A phenylalanine on a helix, flanked by glutamines, a histidine and a tyrosine, marks the centre of this site on a putative pentatricopeptide protein from Rosa. Its partner here is a 63-residue, three-helix minibinder. All structures and binding changes below are computed, not measured.

Target sequence: MSMDADPNVTTLVTVLSSCSSLRAFKLGKAVHGHCLRNVHKCNMILDNAMLDFYLRCGSLVAARYLFVIMPKRDFVSWSSMVGGYAHRGLCEEAMRLFQQLVLGWEVEPNEATIVNVLSACSSVCSLSSSQQVHFYVSTQPDLMVNSNVGNAWINMYVRSGHLGMAISVFKALECKDFI

Starting binder: SSEKMRFFKQVFEKVKRKGKMTKEVFKNSIRFLELVLEKQDFSEEDEESLFSLIDKFKEILNQ

Computed backbone of the complex, before any changes:
């Protein structure tokens, strides 16, 4: 059993998930305050639920603060933050987080993180950012590149007038090469 | 442009330190960098940096 099955933590996570869905910002903040006073053991699932709450209720400043002070961050933590910036169209901020993730030693980016960053880059047509993500992926033979990632690159390169790059990605998808 | 080149170099150094520099990685990275150069949208300084990075990859690949 890799997850802490503490019933109090499970209840708090469920309440936070409900607060996120209902946009109950005041209640979710009260739950956070309760956690600070009463939950003394680090719990990644609870921390990630809190992070998701702040991201969904529109308090990006609070989410960033929580992310910075978390004792440990996993791929859910990083993907949530990158996704939060990406869904708001904040490509530069999403890229900054992506660069921190890539150059750090905590976790490796997964497919979801790559898709989120590319989504942000597409919204502002940032060729430079897209090429940075592409280069990183080219150095990672173990990272699964699926048609969603490949199609996002093809679309970006075509829209930017870089047909050579688009064709290269298309051929790599047909040959199931990692690029 | 200069930020992109700095990132490329930082990624290279991290992958090198992790010991995951395989012949496949060098081949994929060379292919990508050569395609980026094909458009010739870089300053002379950035272009020289790209050629230098490609040369480093090729040297390692041929050892």
């Amino acid at each position: 059993m890799s997850m802490d099955a503490d019933p109090n933590v499970t209840t708090l996570v469920t309440v936070l998930s409900s607060c996120s869905s209902l946009r109950a910002f005041k209640l979710g903040k009260a739950v956070h305050g309760h956690c600070l006073r009463n939950v003394h053991k680090c719990n990644m699932i609870l921390d990630n639920a809190m992070l998701d709450f702040y991201l969904r209720c529109g308090s990006l400043v609070a989410a960033r603060y929580l992310f910075v002070i978390m004792p440990k961050r996993d791929f859910v933590s990083w993907s949530s933050m990158v996704g939060g910036y990406a869904h708001r169209g904040l490509c530069e901020e999403a890229m900054r987080l992506f660069q921190q993730l890539v150059l750090g030693w905590e976790v490796e980016p997964n497919e979801a993180t790559i898709v989120n960053v590319l989504s942000a880059c597409s919204s502002v047509c940032s060729l430079s950012s897209s090429q940075q993500v592409h280069f990183y992926v080219s150095t990672q033979p173990d990272l699964m590149v699926n048609s969603n990632v490949g199609n996002a690159w093809i679309n970006m390169y075509v829209r930017s007038g870089h047909l050579g790059m688009a064709i290269s990605v298309f051929k790599a998808l047909e040959c199931k090469d990692f690029i | 442009s200069s930020e992109k080149m700095r990132f490329f170099k930082q990624v290279f150094e991290k992958v090198k330190r992790k010991g995951k520099m395989t012949k496949e990685v060098f081949k994929n990275s060379i292919r990508f960098l050569e395609l980026v150069l094909e458009k010739q949208d870089f300053s002379e300084e950035d272009e020289e940096s790209l050629f230098s990075l490609i040369d480093k990859f090729k040297e390692i690949l041929n050892q």

In the starting design, our first lead, binder residues Phe8, Val11, Phe32, Leu33 and Phe57 surround that phenylalanine, target Phe135.

## Round 1: position 4

Changing lysine 4 to serine yields a binder predicted to grip less firmly than the current lead. In helix 1, the lysine lies against target Ser128 and Gln132 and hydrogen-bonds to Gln131. Serine bonds to Ser128 and Gln132 instead, apparently too little return for the lost packing and reach.

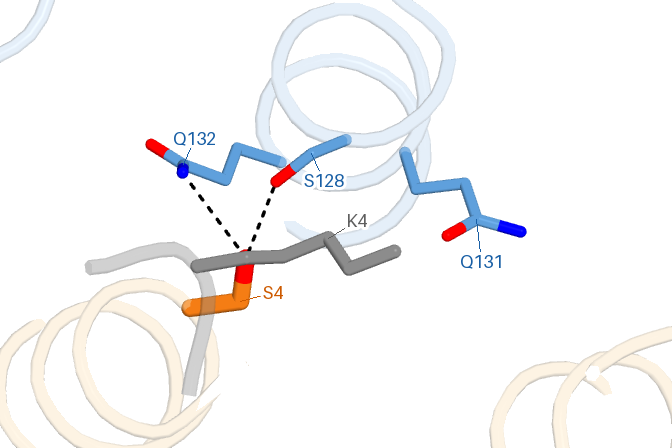
Lysine 4 (gray, old) to serine (orange, new), with target Ser128, Gln131 and Gln132 (blue). Each close-up shows one of several predicted models, with close polar atoms joined by dashes; the discussion ignores those that don't recur across predictions.

## Round 2: positions 15 and 39

Changing valine 15 to leucine and lysine 39 to glutamate is roughly neutral for predicted affinity. Either side chain at 15 touches target Thr139, while position 39, in helix 2, shifts from target His162 to Met165. Neither change is kept.

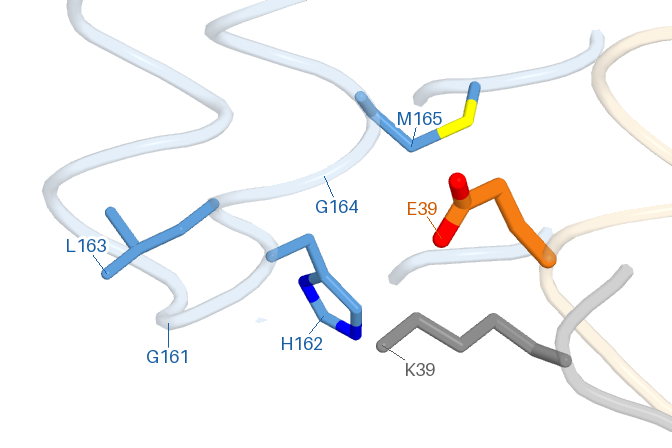
Lysine 39 to glutamate, near target His162, Gly164 and Met165.

## Round 3: positions 1 and 4

With serine 1 to proline and lysine 4 to glutamine, modelled binding strength is far higher than the current lead's. Position 1 makes no lasting target contact in either form. Glutamine retains the lysine's contacts without its charge, and binder Phe8 gains target Gln131. These small differences hardly explain the gain, and neither change can be credited alone. Both carry forward.

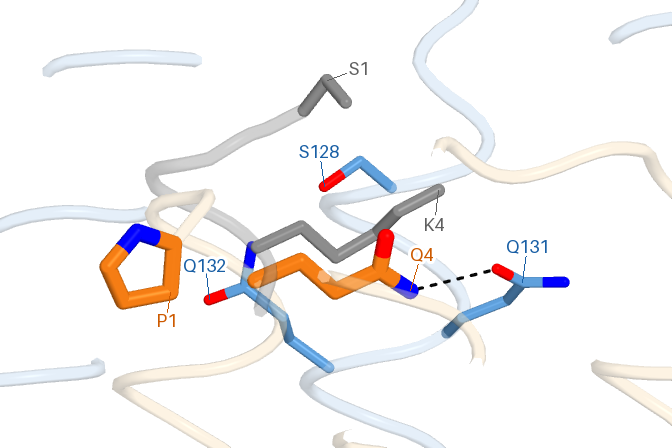
Serine 1 to proline and lysine 4 to glutamine, with target Ser128, Gln131 and Gln132.

## Round 4: position 39

Lysine 39 to glutamate, now alone, gives a firmer predicted grip. In the current lead, the lysine already rests on target Gly164 and Met165; glutamate stays there and adds a hydrogen bond to the Met165 backbone. The change is kept. Its showing in round 2 suggests that a substitution's value depends on the surrounding sequence.

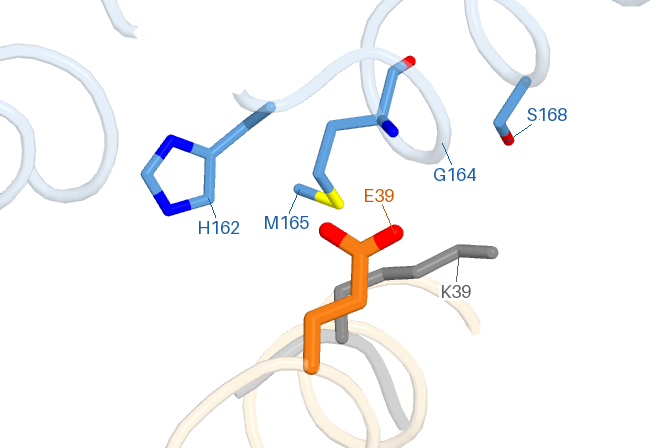
Lysine 39 to glutamate, beside target Gly164, Met165 and Ser168.

## Round 5: positions 8 and 35

Changing phenylalanine 8 to leucine and leucine 35 to methionine sharply reduces computed affinity. Leucine 8 holds target Gln132 and Phe135 but loses Gln131. Methionine extends beyond target Met165 to Ser168 and Ile179, while binder Asn28 loses its bond to the Ile179 backbone. Either change could be responsible, and both are dropped.

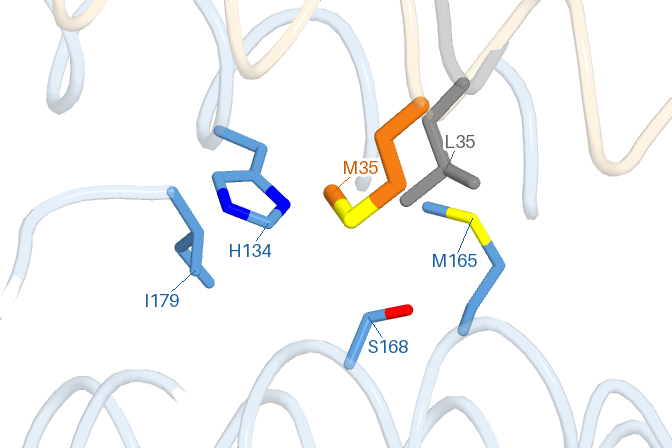
Leucine 35 to methionine, with target Met165, Ser168 and Ile179.

## Round 6: positions 28 and 33

After asparagine 28 to phenylalanine and leucine 33 to tryptophan, both in helix 2, predicted binding is weaker. Position 28 trades hydrogen bonds to the backbone of target Ser138 and Ile179 for contact with Met144 and Ala172. Tryptophan keeps target Phe135 and adds Gln131, His134 and a bond to Ser138, but binder Phe32 loses Gln131 and Phe135, suggesting crowding. The lead stands.

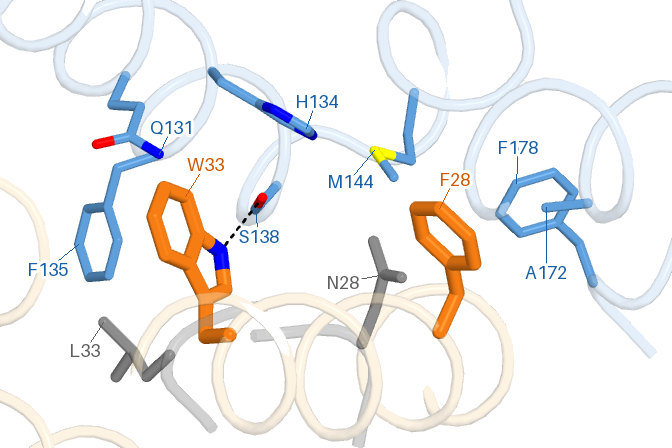
Asparagine 28 to phenylalanine and leucine 33 to tryptophan, among target Phe135, Ser138, Met144 and Phe178.

## Round 7: position 7

Phenylalanine 7 to leucine yields a binder expected to hold far less firmly. The ring spans target Gln99, Val102, Leu103 and Gln132, whereas leucine reaches only Gln132. Bridging these two target helices seems to take size as well as hydrophobicity, and phenylalanine stays.

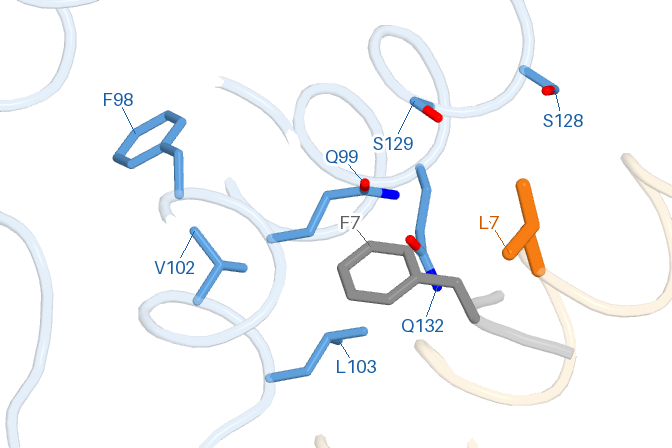
Phenylalanine 7 to leucine, with target Gln99, Val102, Leu103 and Gln132.

## Round 8: positions 4 and 14

Changing glutamine 4 to histidine and lysine 14 to leucine greatly lowers predicted affinity. In the current lead, the glutamine bonds to target Gln131, and the lysine bonds to the backbone of target Val102 and Gly104 while lying along Leu103 and Trp105. The variant cannot be placed reliably, so its contacts are unknown. It is discarded.

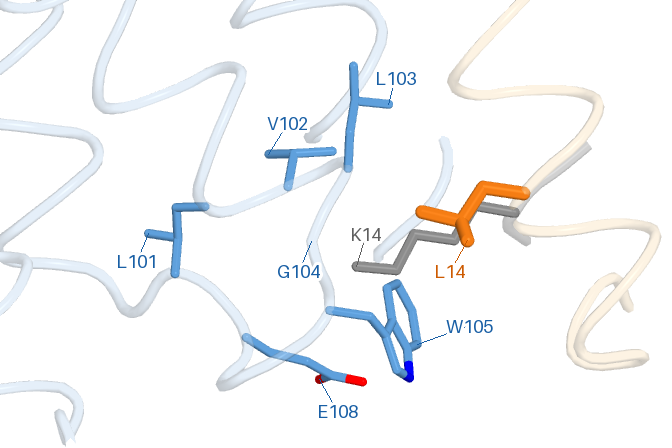
Lysine 14 to leucine, near target Val102, Gly104 and Trp105.

## Round 9: positions 8 and 18

With phenylalanine 8 to asparagine and lysine 18 to histidine, computed binding strength falls far below the current lead's. The changes remove a ring from beside target Phe135 and a lysine that touches target Trp105 and forms a salt bridge with Glu108. Either loss might matter, but the new complex is too uncertain to interpret. Neither change survives.

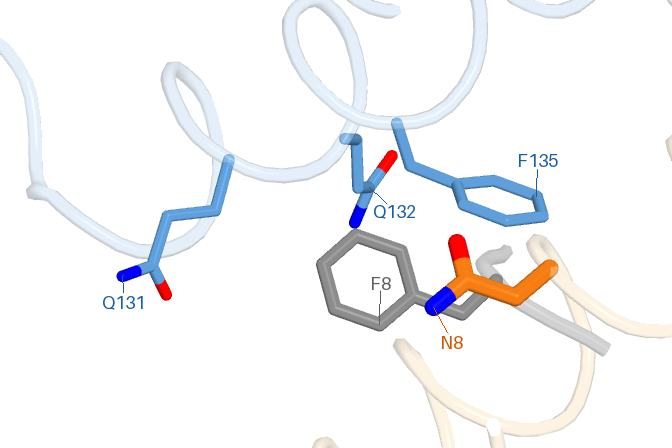
Phenylalanine 8 to asparagine, with target Gln131, Gln132 and Phe135.

## Round 10: positions 32 and 49

Changing phenylalanine 32 to tyrosine and serine 49 to valine tightens the predicted grip. Tyrosine gives up target Gln131 but keeps His134, Phe135 and Met165, and its hydroxyl bonds to Tyr157. Position 49, in helix 3, has no stable target contact before or after. The new bond is a plausible cause, though valine may help indirectly. Both join the lead.

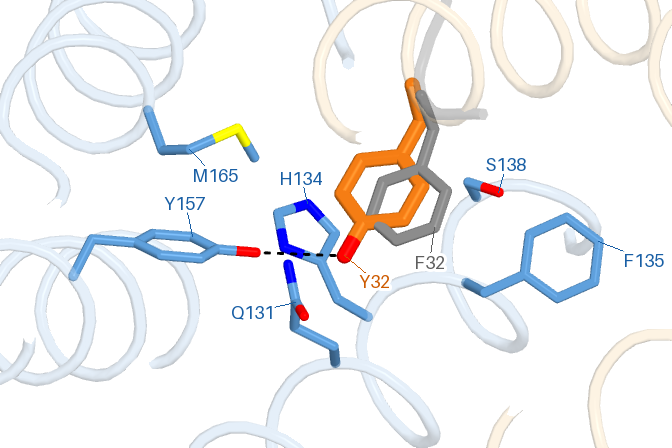
Phenylalanine 32 to tyrosine, among target His134, Phe135, Tyr157 and Met165.

## Round 11: positions 10 and 28

Changing glutamine 10 to serine and asparagine 28 to isoleucine reduces modelled affinity. Serine still touches target Leu103. Isoleucine keeps target Phe178, but its side chain cannot hydrogen-bond to Ser138 or Ile179, and binder Leu35 and Val36 slip off target Met165. The pair is set aside.

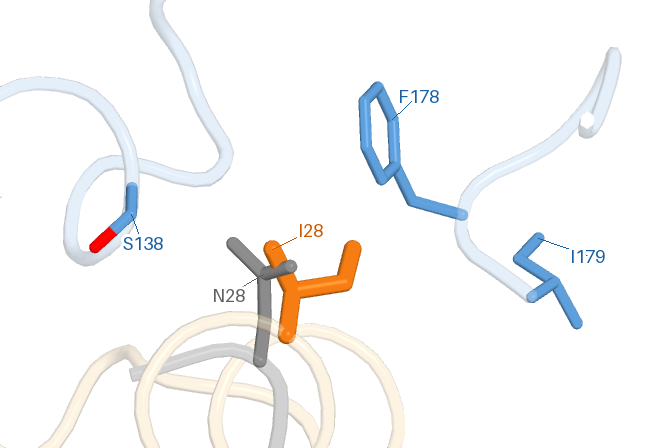
Asparagine 28 to isoleucine, beside target Ser138, Phe178 and Ile179.

## Round 12: position 4

For glutamine 4 to tyrosine, predicted binding is far weaker than for the current lead. Tyrosine keeps the same target partners, including the Gln131 bond, so local contacts do not explain the drop. Farther away, binder Asn28 and Ser29 lose bonds to target Ser138, hinting that the bulky ring shifts the binder. Glutamine stays.

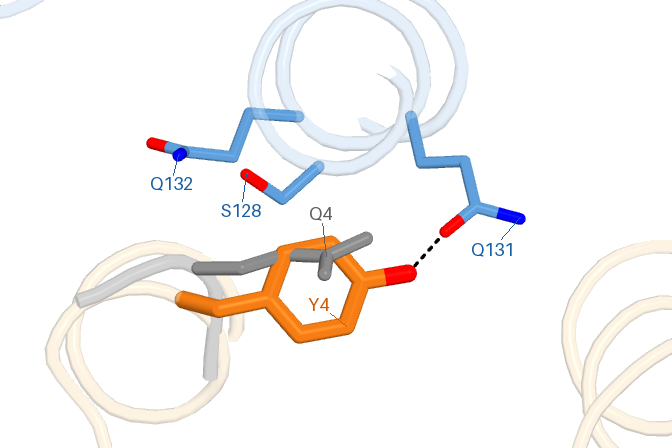
Glutamine 4 to tyrosine, with target Ser128, Gln131 and Gln132.

## Round 13: position 21

Methionine 21 to lysine yields a binder predicted to grip about as firmly as the current lead. This loop position lets go of target Thr139, which binder Phe26 picks up, perhaps compensating. The change is not adopted.

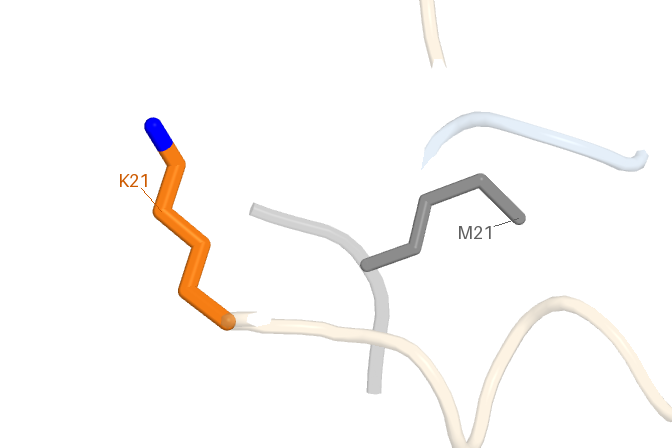
Methionine 21 to lysine, with the old binder overlaid on the new pose and no target residue near enough to draw.

## Round 14: positions 21 and 36

Changing methionine 21 to serine and valine 36 to leucine leaves computed affinity about the same. Serine only grazes target Thr139 and Pro141, while leucine keeps target Met165 and adds Gln131. The effects may be small or may cancel, and the lead is unchanged.

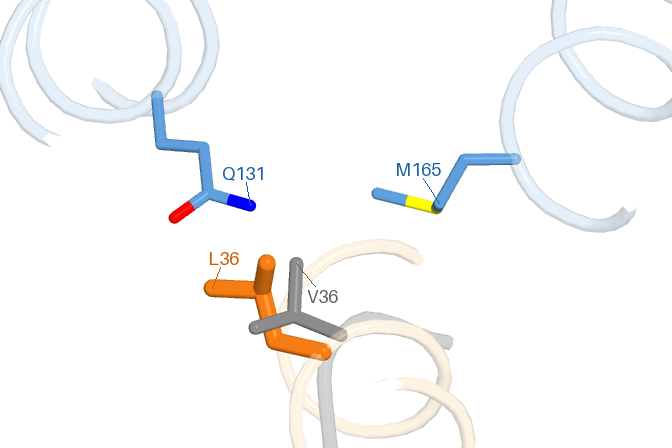
Valine 36 to leucine, with target Gln131 and Met165.

## Round 15: position 15

With valine 15 to isoleucine, modelled binding strength seems level with the current lead. Both residues rest against target Thr139, and the extra carbon finds no new partner. Valine remains.

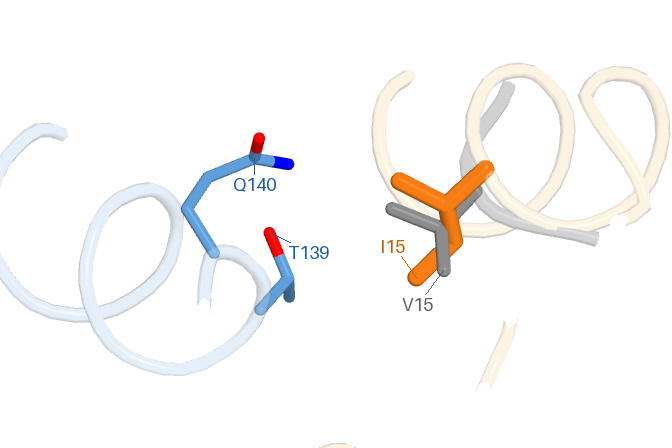
Valine 15 to isoleucine, near target Thr139 and Gln140.

## Round 16: positions 28 and 40

Changing asparagine 28 to valine and glutamine 40 to serine gives a much looser predicted grip. Valine touches target Ser138, Met144 and Ile179 without asparagine's hydrogen bonds. Serine, in a loop, keeps the bond to target Gln131 but leaves His162. Both losses may contribute, and neither change is kept.

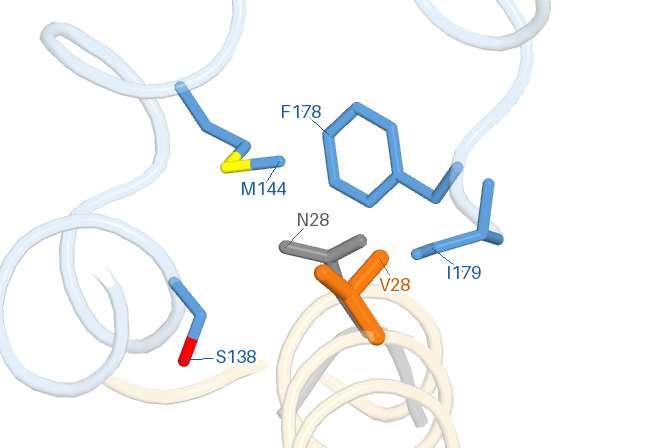
Asparagine 28 to valine, among target Ser138, Met144, Phe178 and Ile179.

## What the target wants

The best design comes from round 10 and is predicted to bind far more strongly than the start. It carries Pro1, Gln4, Tyr32, Glu39 and Val49.

Final binder: PSEQMRFFKQVFEKVKRKGKMTKEVFKNSIRYLELVLEEQDFSEEDEEVLFSLIDKFKEILNQ

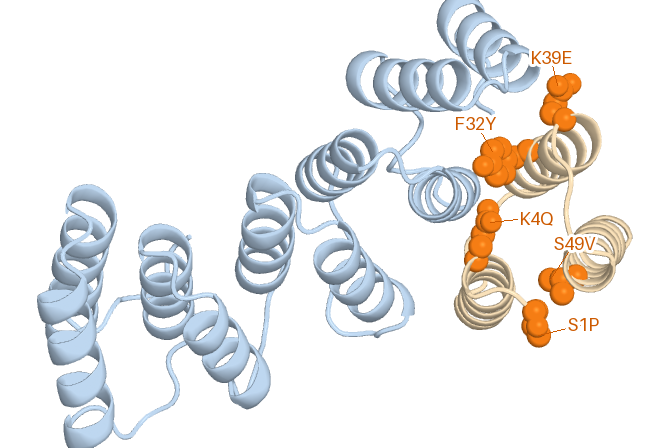
The final complex, with the target pale blue, the binder pale orange and side chains that differ from the start as orange spheres.

The predictions favor an aromatic core on the binder: Phe7 bridging target Val102, Leu103 and Gln132, with Phe8 and Tyr32 against target Phe135. Around it, they favor glutamine at 4, glutamate at 39 beside target Met165, and asparagine at 28 bonding to the target backbone. Binder Lys14 and Lys18 appear to suit the target's Trp105 loop. Among these positions, only 4, 7 and 39 are tested alone, so the other preferences are less certain.

Binder positions 15, 21 and 36 tolerate the replacements tried, without predicted gain. The predictions argue against serine or tyrosine at 4 and leucine at 7 and, more tentatively, against removing the ring at 8, replacing lysine at 14 or 18, or making 28 hydrophobic.